The target was the phosphocarrier protein HPr from Clostridia, or possibly one domain of it. The site bound by the nanobody spanned helices, strands and loops, and mixed small nonpolar patches with polar and charged side chains.

Target sequence: MTETINVANIDKVHKNPIAELVQTACQFESHIDISSEGKNINAKSLMGIMAFGLRDGMSVTISAEGNDADKAVETIKKFLIGE

Starting nanobody: QVQLVESGGGLVQAGGSLRLSCAASGFTYDDYAMRWYRQAPGKEREWVAAILSGIPLTYYADSVKGRFTISRDNAKNTVYLQMNSLKPEDTAVYYCNVLIIIDPYSDEDYWGQGTQVTVSA

Folding the sequences together gives this model.
Amino acid sequence: MTETINVANIDKVHKNPIAELVQTACQFESHIDISSEGKNINAKSLMGIMAFGLRDGMSVTISAEGNDADKAVETIKKFLIGE
Amino acid sequence: QVQLVESGGGLVQAGGSLRLSCAASGFTYDDYAMRWYRQAPGKEREWVAAILSGIPLTYYADSVKGRFTISRDNAKNTVYLQMNSLKPEDTAVYYCNVLIIIDPYSDEDYWGQGTQVTVSA
């Protein structure tokens, strides 16, 4: 399951978006990757997300593989677009 | 070799409490999450709670928030799930899981055998 989105309102909506994104990703059994600008990292890695450099306007591709992949991608998408 | 052993399941009346334990061994990674999942008959396995190793953060599914508390005893390498105000819909096999972050690109997870929790009306 794969979707590409533009990051929006990440700091406006989320108090601690890095930690909250990792926590959100960790609820899913599926392996979840995010990629942008030639970087690809595991969404469940705190160190990876810290180094990824999330910011508004960034084009991010979300991919997941596993039993709950569709729900994982949808949830991470909503997180990153500020919903 | 990673091993997870759950205990503490059983039969309890609605409104009651149970404490699940998960004894973990066989890994030395610094970046991991201990998680609880549950699976009711005929339903998909669902996430319940998580505690991350590097940050003192706990996180819960909406359906259990305020009733369940996840905690860790680092000296015993054991994770607990305190379940209060139990409802019949909490009836499920509860699984302990460790998600090990090997590096920023890869992870592995390991599952316990599960412990049955049954909440009668």

All structures and effects on binding were computed rather than measured, with each verdict reflecting how a predicted interface was rated. Residues are numbered sequentially along each chain, not by an antibody scheme, and every swap was in the binder. The starting design served as the first running best.

Against the target, the Arg35Tyr variant was predicted to perform far worse than the running best. In CDR1, Arg35 had hydrogen-bonded to the backbone of HPr Cys26 and Phe28, despite the like charge of HPr Lys44 nearby. The variant could not be placed reliably, suggesting that tyrosine could not replace arginine's multiple hydrogen-bond donors.

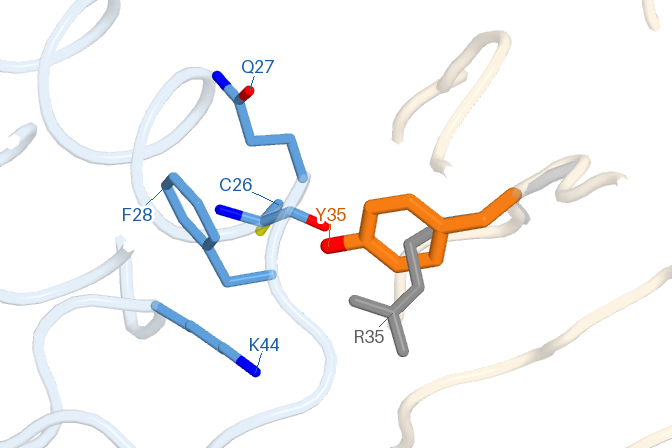
Arg35Tyr is overlaid on the earlier pose near HPr Cys26, Phe28 and Lys44, with the old side chain gray, the new one orange and target residues blue. Throughout, dashed lines are the polar contacts of just the one model drawn; the discussion ignores those that don't recur across predictions.

Following Asp31Thr + Leu99Trp, the complex showed severely impaired predicted binding. Asp31 in CDR1 had only grazed HPr Ser45 and Leu46, whereas Leu99 in CDR3 had rested against HPr Lys44. No dependable pose emerged. The bulky indole may have crowded the interface, although neither swap was tested alone.

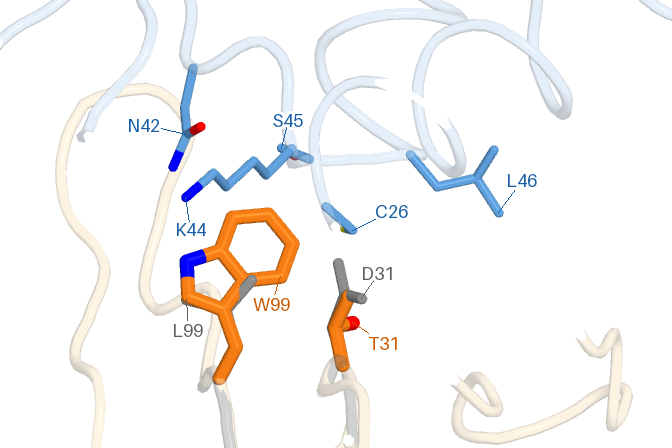
Asp31Thr + Leu99Trp is overlaid on the earlier pose near HPr Lys44, Ser45 and Leu46.

For Asp31Gln + Tyr59Glu + Asp107Leu, the computed verdict was strongly destabilizing for binding. Tyr59 in CDR2 had lain against HPr Gln23, and Asp107 in CDR3 had hydrogen-bonded to HPr His31 and Asn42. Leucine's side chain cannot form such bonds, but with the pose uncertain, blame could not be divided among the swaps.

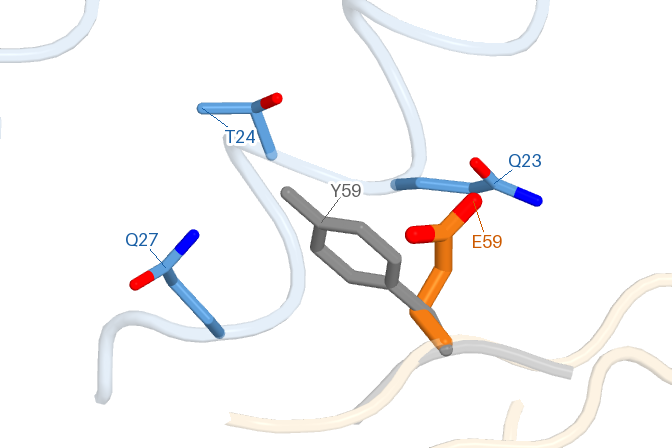
Tyr59Glu is overlaid on the earlier pose near HPr Gln23, Thr24 and Gln27.

The Ile101Val variant was predicted to perform worse than the running best. Ile101 in CDR3 had nestled against HPr Lys44 and Ser45. Removing a single carbon left the binding mode unresolved, which suggested that isoleucine's full reach mattered.

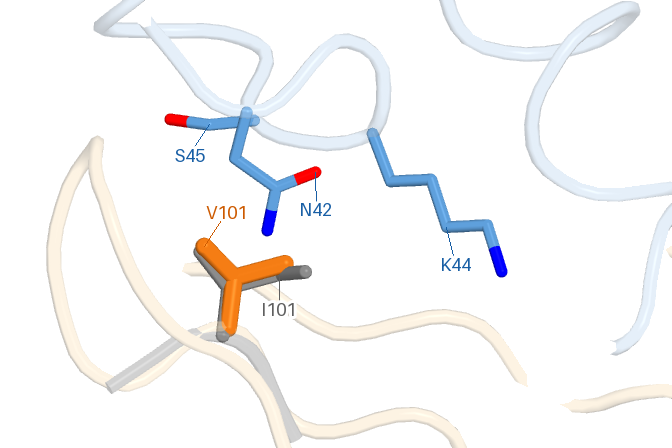
Ile101Val is shown with HPr Asn42, Lys44 and Ser45.

Following Tyr59Phe + Asp103Glu, modelled binding was impaired. Phe59 still met HPr Gln23, but Glu103 in CDR3 lost aspartate's light touch on HPr Ser45. Binder Asp31 gained a hydrogen bond to that serine, while binder Ile55 parted from HPr Leu46. The lost nonpolar contact may have outweighed the new bond.

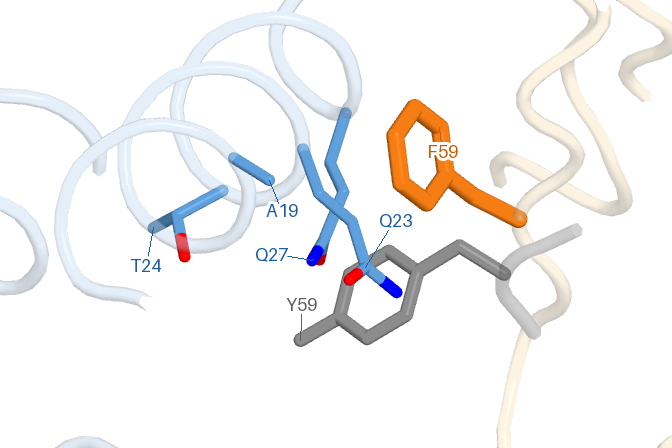
Tyr59Phe is shown with HPr Gln23, Thr24 and Gln27.

For Asp30Ser + Gly54Leu + Leu57Asn, the computed verdict was stabilizing for binding. Position 30 in CDR1 made no lasting target contact either way. In CDR2, Leu54 reached HPr Leu46, where glycine had offered no side chain, and Asn57 only brushed HPr Gln23, against which leucine had packed. The new leucine pairing was a plausible, though unisolated, source of the gain. All three swaps were carried forward in the new running best.

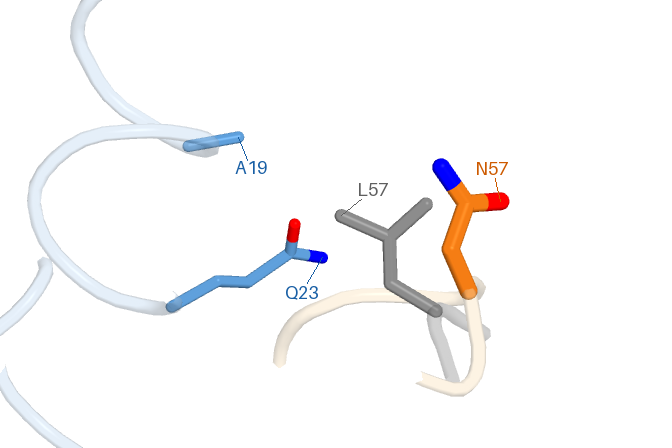
Leu57Asn is shown with HPr Ala19 and Gln23.

The Ile55Val + Ile101Glu + Asp103Glu variant was predicted to perform far worse than the running best. Ile55 in CDR2 had covered HPr Ala19, Val22, Gln23 and Leu46, and the variant found no convincing pose. Trimming that side chain and placing a charge at the packed position 101 could both have hurt, even with HPr Lys44 nearby.

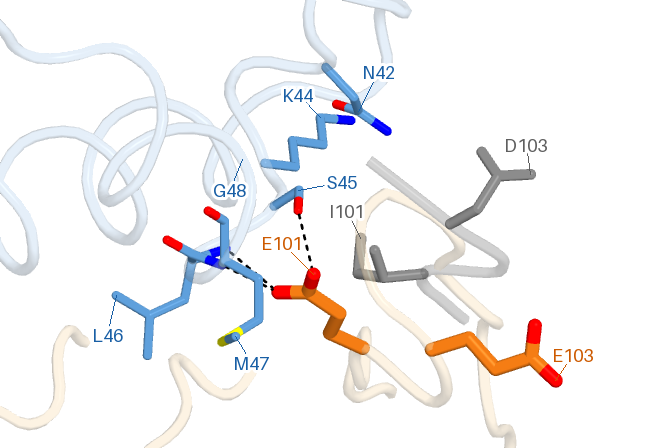
Ile101Glu + Asp103Glu is shown with HPr Asn42, Lys44 and Ser45.

Following Leu99Gln, predicted binding was severely impaired. Gln99 kept the contact with HPr Lys44 and even added a hydrogen bond to it, but binder Ile55 lost its hold on HPr Ala19 and Val22. The polar bond apparently did not repay the loss of nonpolar packing elsewhere.

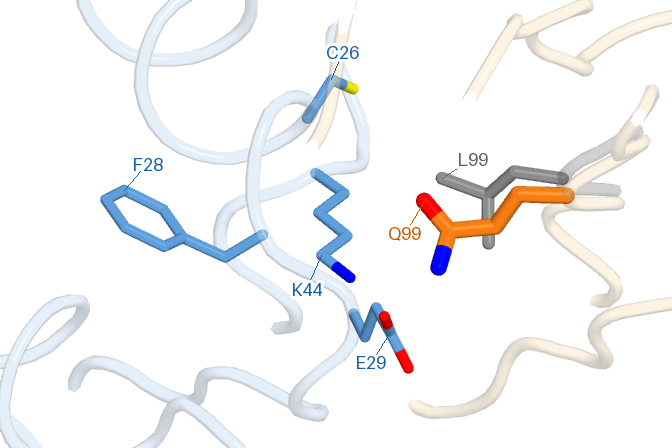
Leu99Gln is shown with HPr Cys26, Phe28, Glu29 and Lys44.

For Met34Phe + Asp109Ser, the computed verdict was stabilizing for binding. Neither position, in CDR1 and CDR3 respectively, engaged the target consistently before or after, but binder Leu52 now settled against HPr Cys26. The effect was probably indirect, perhaps through the seating of the loops. Both swaps joined the running best.

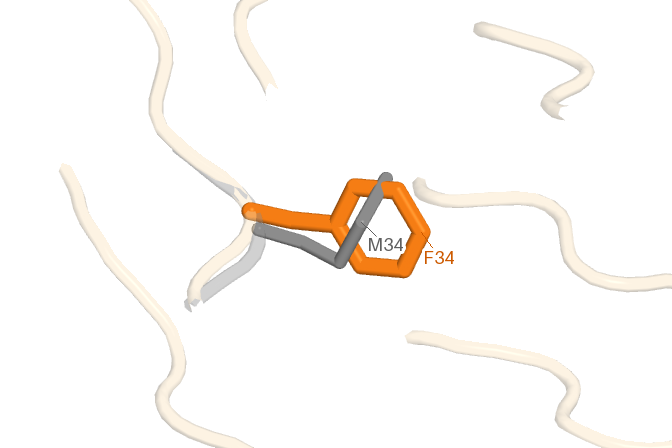
Met34Phe is shown with no target residue close enough to draw.

The Ile55Tyr + Tyr105Asn variant was predicted to perform far worse than the running best. Tyr55 hydrogen-bonded to HPr Asn16 and retained Ala19, but gave up the target's Val22, Gln23 and Leu46. In CDR3, Asn105 exchanged ring packing against HPr Asn40 and Ile41 for a hydrogen bond to the Asn40 backbone. Binder Leu52 also shifted from HPr Cys26 to Val22. Again, new hydrogen bonds seemed poor compensation for lost packing.

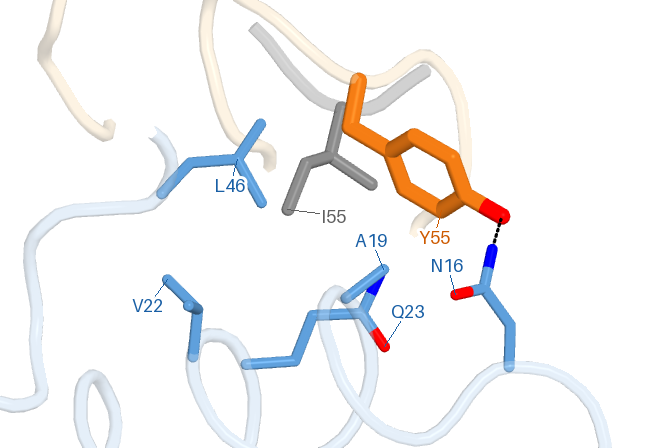
Ile55Tyr is shown with HPr Asn16, Ala19, Val22 and Leu46.

Following Thr58Ala, the complex showed improved predicted binding. This CDR2 position had no persistent target contact in either form, yet both neighbours gained hydrogen bonds: Asn57 to HPr Gln23, and Tyr59 to that residue's backbone. The smaller side chain may have let the segment sit more favorably against the helix. The swap was kept in the running best.

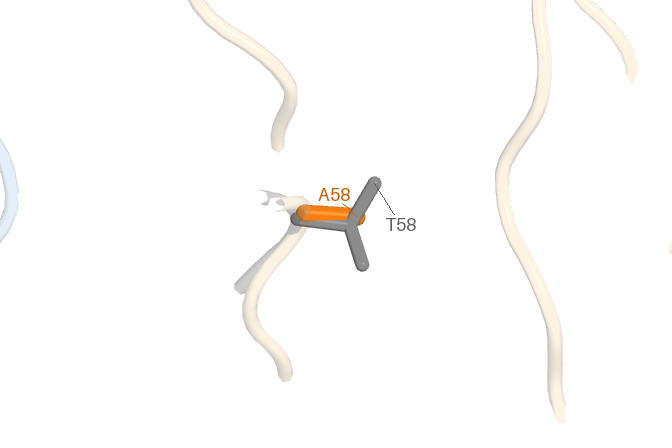
Thr58Ala is shown with no target residue within drawing range.

For Ile101Phe + Tyr105His, the computed verdict was strongly destabilizing for binding. Phe101 still lay against HPr Lys44 and Ser45, while His105 traded packing with HPr Ile41 for a hydrogen bond to the Asn40 backbone. Farther away, binder Leu52 lost HPr Cys26, and binder Ile55 lost HPr Ala19 and Val22. The CDR3 changes thus appeared to unseat CDR2.

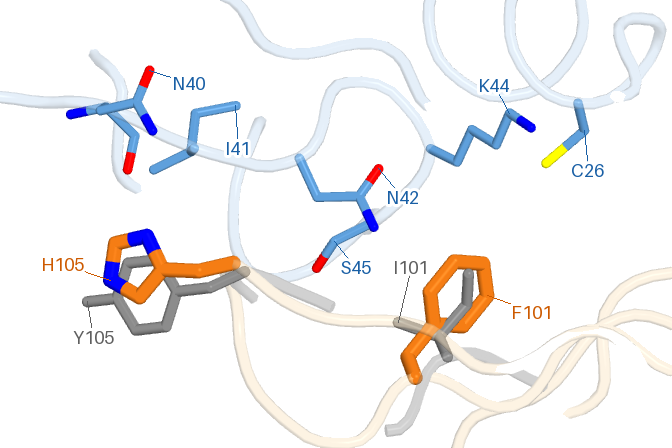
Ile101Phe + Tyr105His is shown with HPr Asn40, Ile41, Lys44 and Ser45.

The Arg35Phe + Ile55Tyr + Tyr105Gln variant was predicted to perform far worse than the running best. It replaced the arginine that bonded to the target backbone, the isoleucine on the helical patch and the ring against HPr Ile41. No trustworthy pose remained from which to separate their effects.

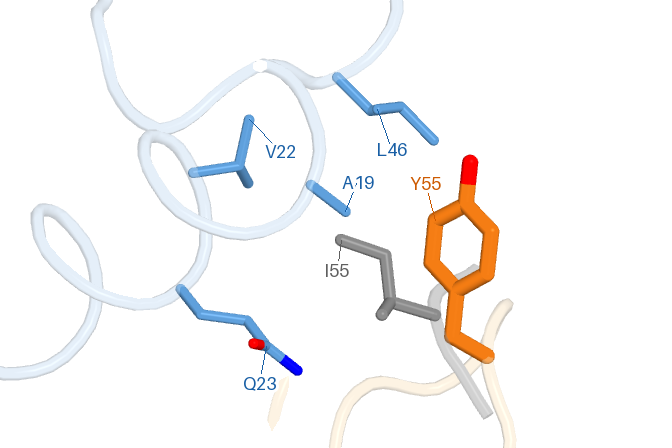
Ile55Tyr is overlaid on the earlier pose near HPr Ala19, Val22, Gln23 and Leu46.

Following Pro104Ala, predicted binding was essentially unchanged. This CDR3 residue hydrogen-bonded to HPr Asn42 backbone to backbone, and alanine preserved the bond, which probably explained the tolerance. The running best kept proline.

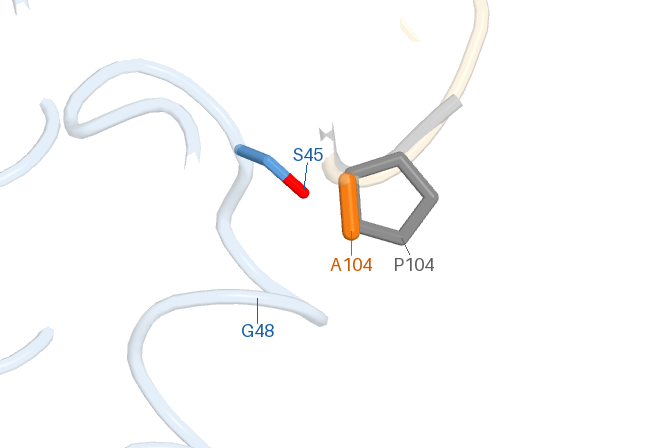
Pro104Ala is shown with HPr Ser45 and Gly48.

For Ile101Trp + Asp107His, the computed verdict was strongly destabilizing for binding. The variant could not be positioned with confidence. Tryptophan may have been too large for isoleucine's place beside HPr Lys44 and Ser45, and histidine may have failed to reproduce the carboxylate's bonds to HPr His31 and Asn42.

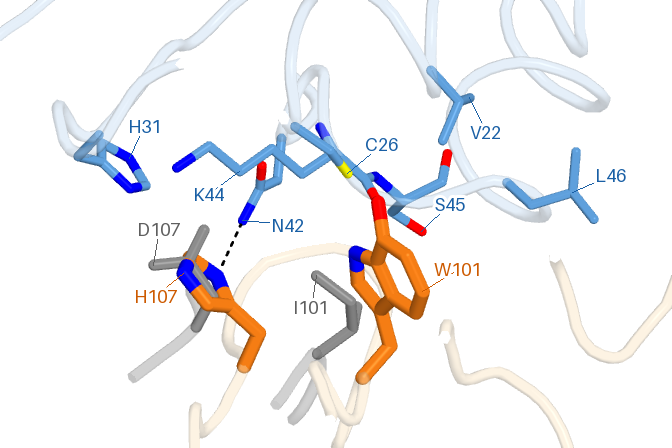
Ile101Trp + Asp107His is shown with HPr His31, Asn42, Lys44 and Ser45.

The Arg35Pro + Ile55Leu + Tyr105Thr variant was predicted to perform far worse than the running best. Pro35 merely grazed HPr Cys26, without arginine's hydrogen bonds. Leu55 kept most of isoleucine's contacts but missed HPr Val22, and Thr105 only skimmed the target strands. Binder Asn57 also lost its bonds to HPr Gln23, and binder Leu99 its contact with HPr Cys26, so the damage appeared widely spread.

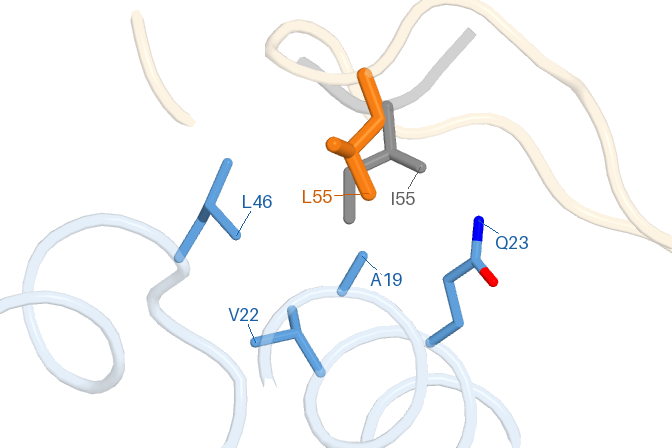
Ile55Leu is shown with HPr Ala19, Val22, Gln23 and Leu46.

Following Leu52Tyr + Pro104Val, modelled binding was about the same. In CDR2, Tyr52 kept HPr Cys26, added the target's Val22 and Leu46, and hydrogen-bonded to its backbone at Lys44 and Leu46. Val104 retained the backbone bond to HPr Asn42 and reached HPr Met47 and Gly48. However, binder Asn57 and Tyr59 each lost a hydrogen bond to HPr Gln23, and binder Leu99 left HPr Cys26. Gains and losses seemed to cancel, and neither swap was kept.

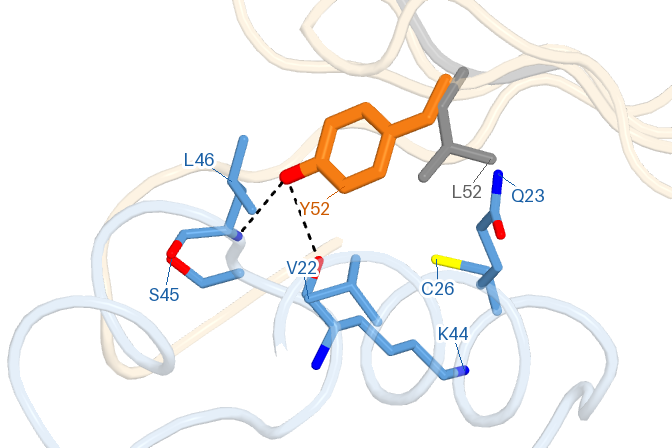
Leu52Tyr is shown with HPr Val22, Cys26, Lys44 and Leu46.

The best design overall carried Asp30Ser + Met34Phe + Gly54Leu + Leu57Asn + Thr58Ala + Asp109Ser. Its interface was modelled with confidence, and it was predicted to bind far better than the starting nanobody.

Final sequence: QVQLVESGGGLVQAGGSLRLSCAASGFTYSDYAFRWYRQAPGKEREWVAAILSLIPNAYYADSVKGRFTISRDNAKNTVYLQMNSLKPEDTAVYYCNVLIIIDPYSDESYWGQGTQVTVSA

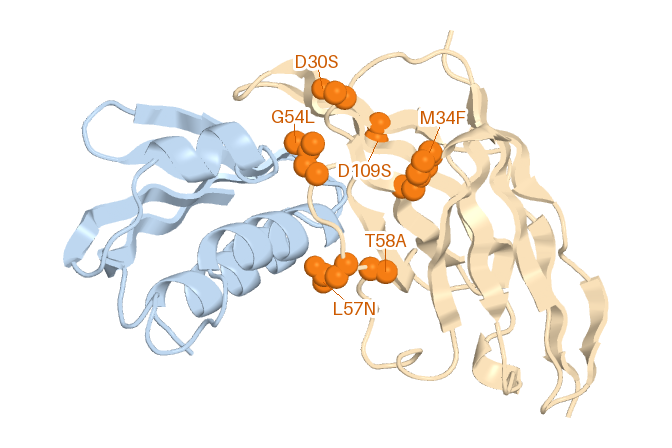
The whole final complex is shown with HPr pale blue, the binder pale orange and the side chains that differ from the start as orange spheres.

Taken together, the predictions favored a binder with Arg35 donating hydrogen bonds to the backbone of HPr Cys26 and Phe28, and with aliphatic Leu99 and Ile101 against HPr Lys44. Single swaps supported each of these choices. Evidence from combined swaps also favored Ile55 on the patch formed by HPr Ala19, Val22 and Leu46, with Leu54 beside it, the Tyr105 ring on HPr Ile41, and the Asp107 carboxylate at HPr His31 and Asn42. Binder Asn57 and Tyr59 supplied polar partners for HPr Gln23. Framework residues Tyr37, Arg45, Trp47 and Trp111 held HPr Gln27 and Glu29, the arginine through a salt bridge, but were never varied.

The predictions tolerated alanine at binder position 104, where the backbone made the bond, and the gains came from variants that changed mostly positions with little or no target contact. They argued against replacing Arg35, resizing the well-fitted aliphatic side chains, or trading nonpolar packing for an extra hydrogen bond.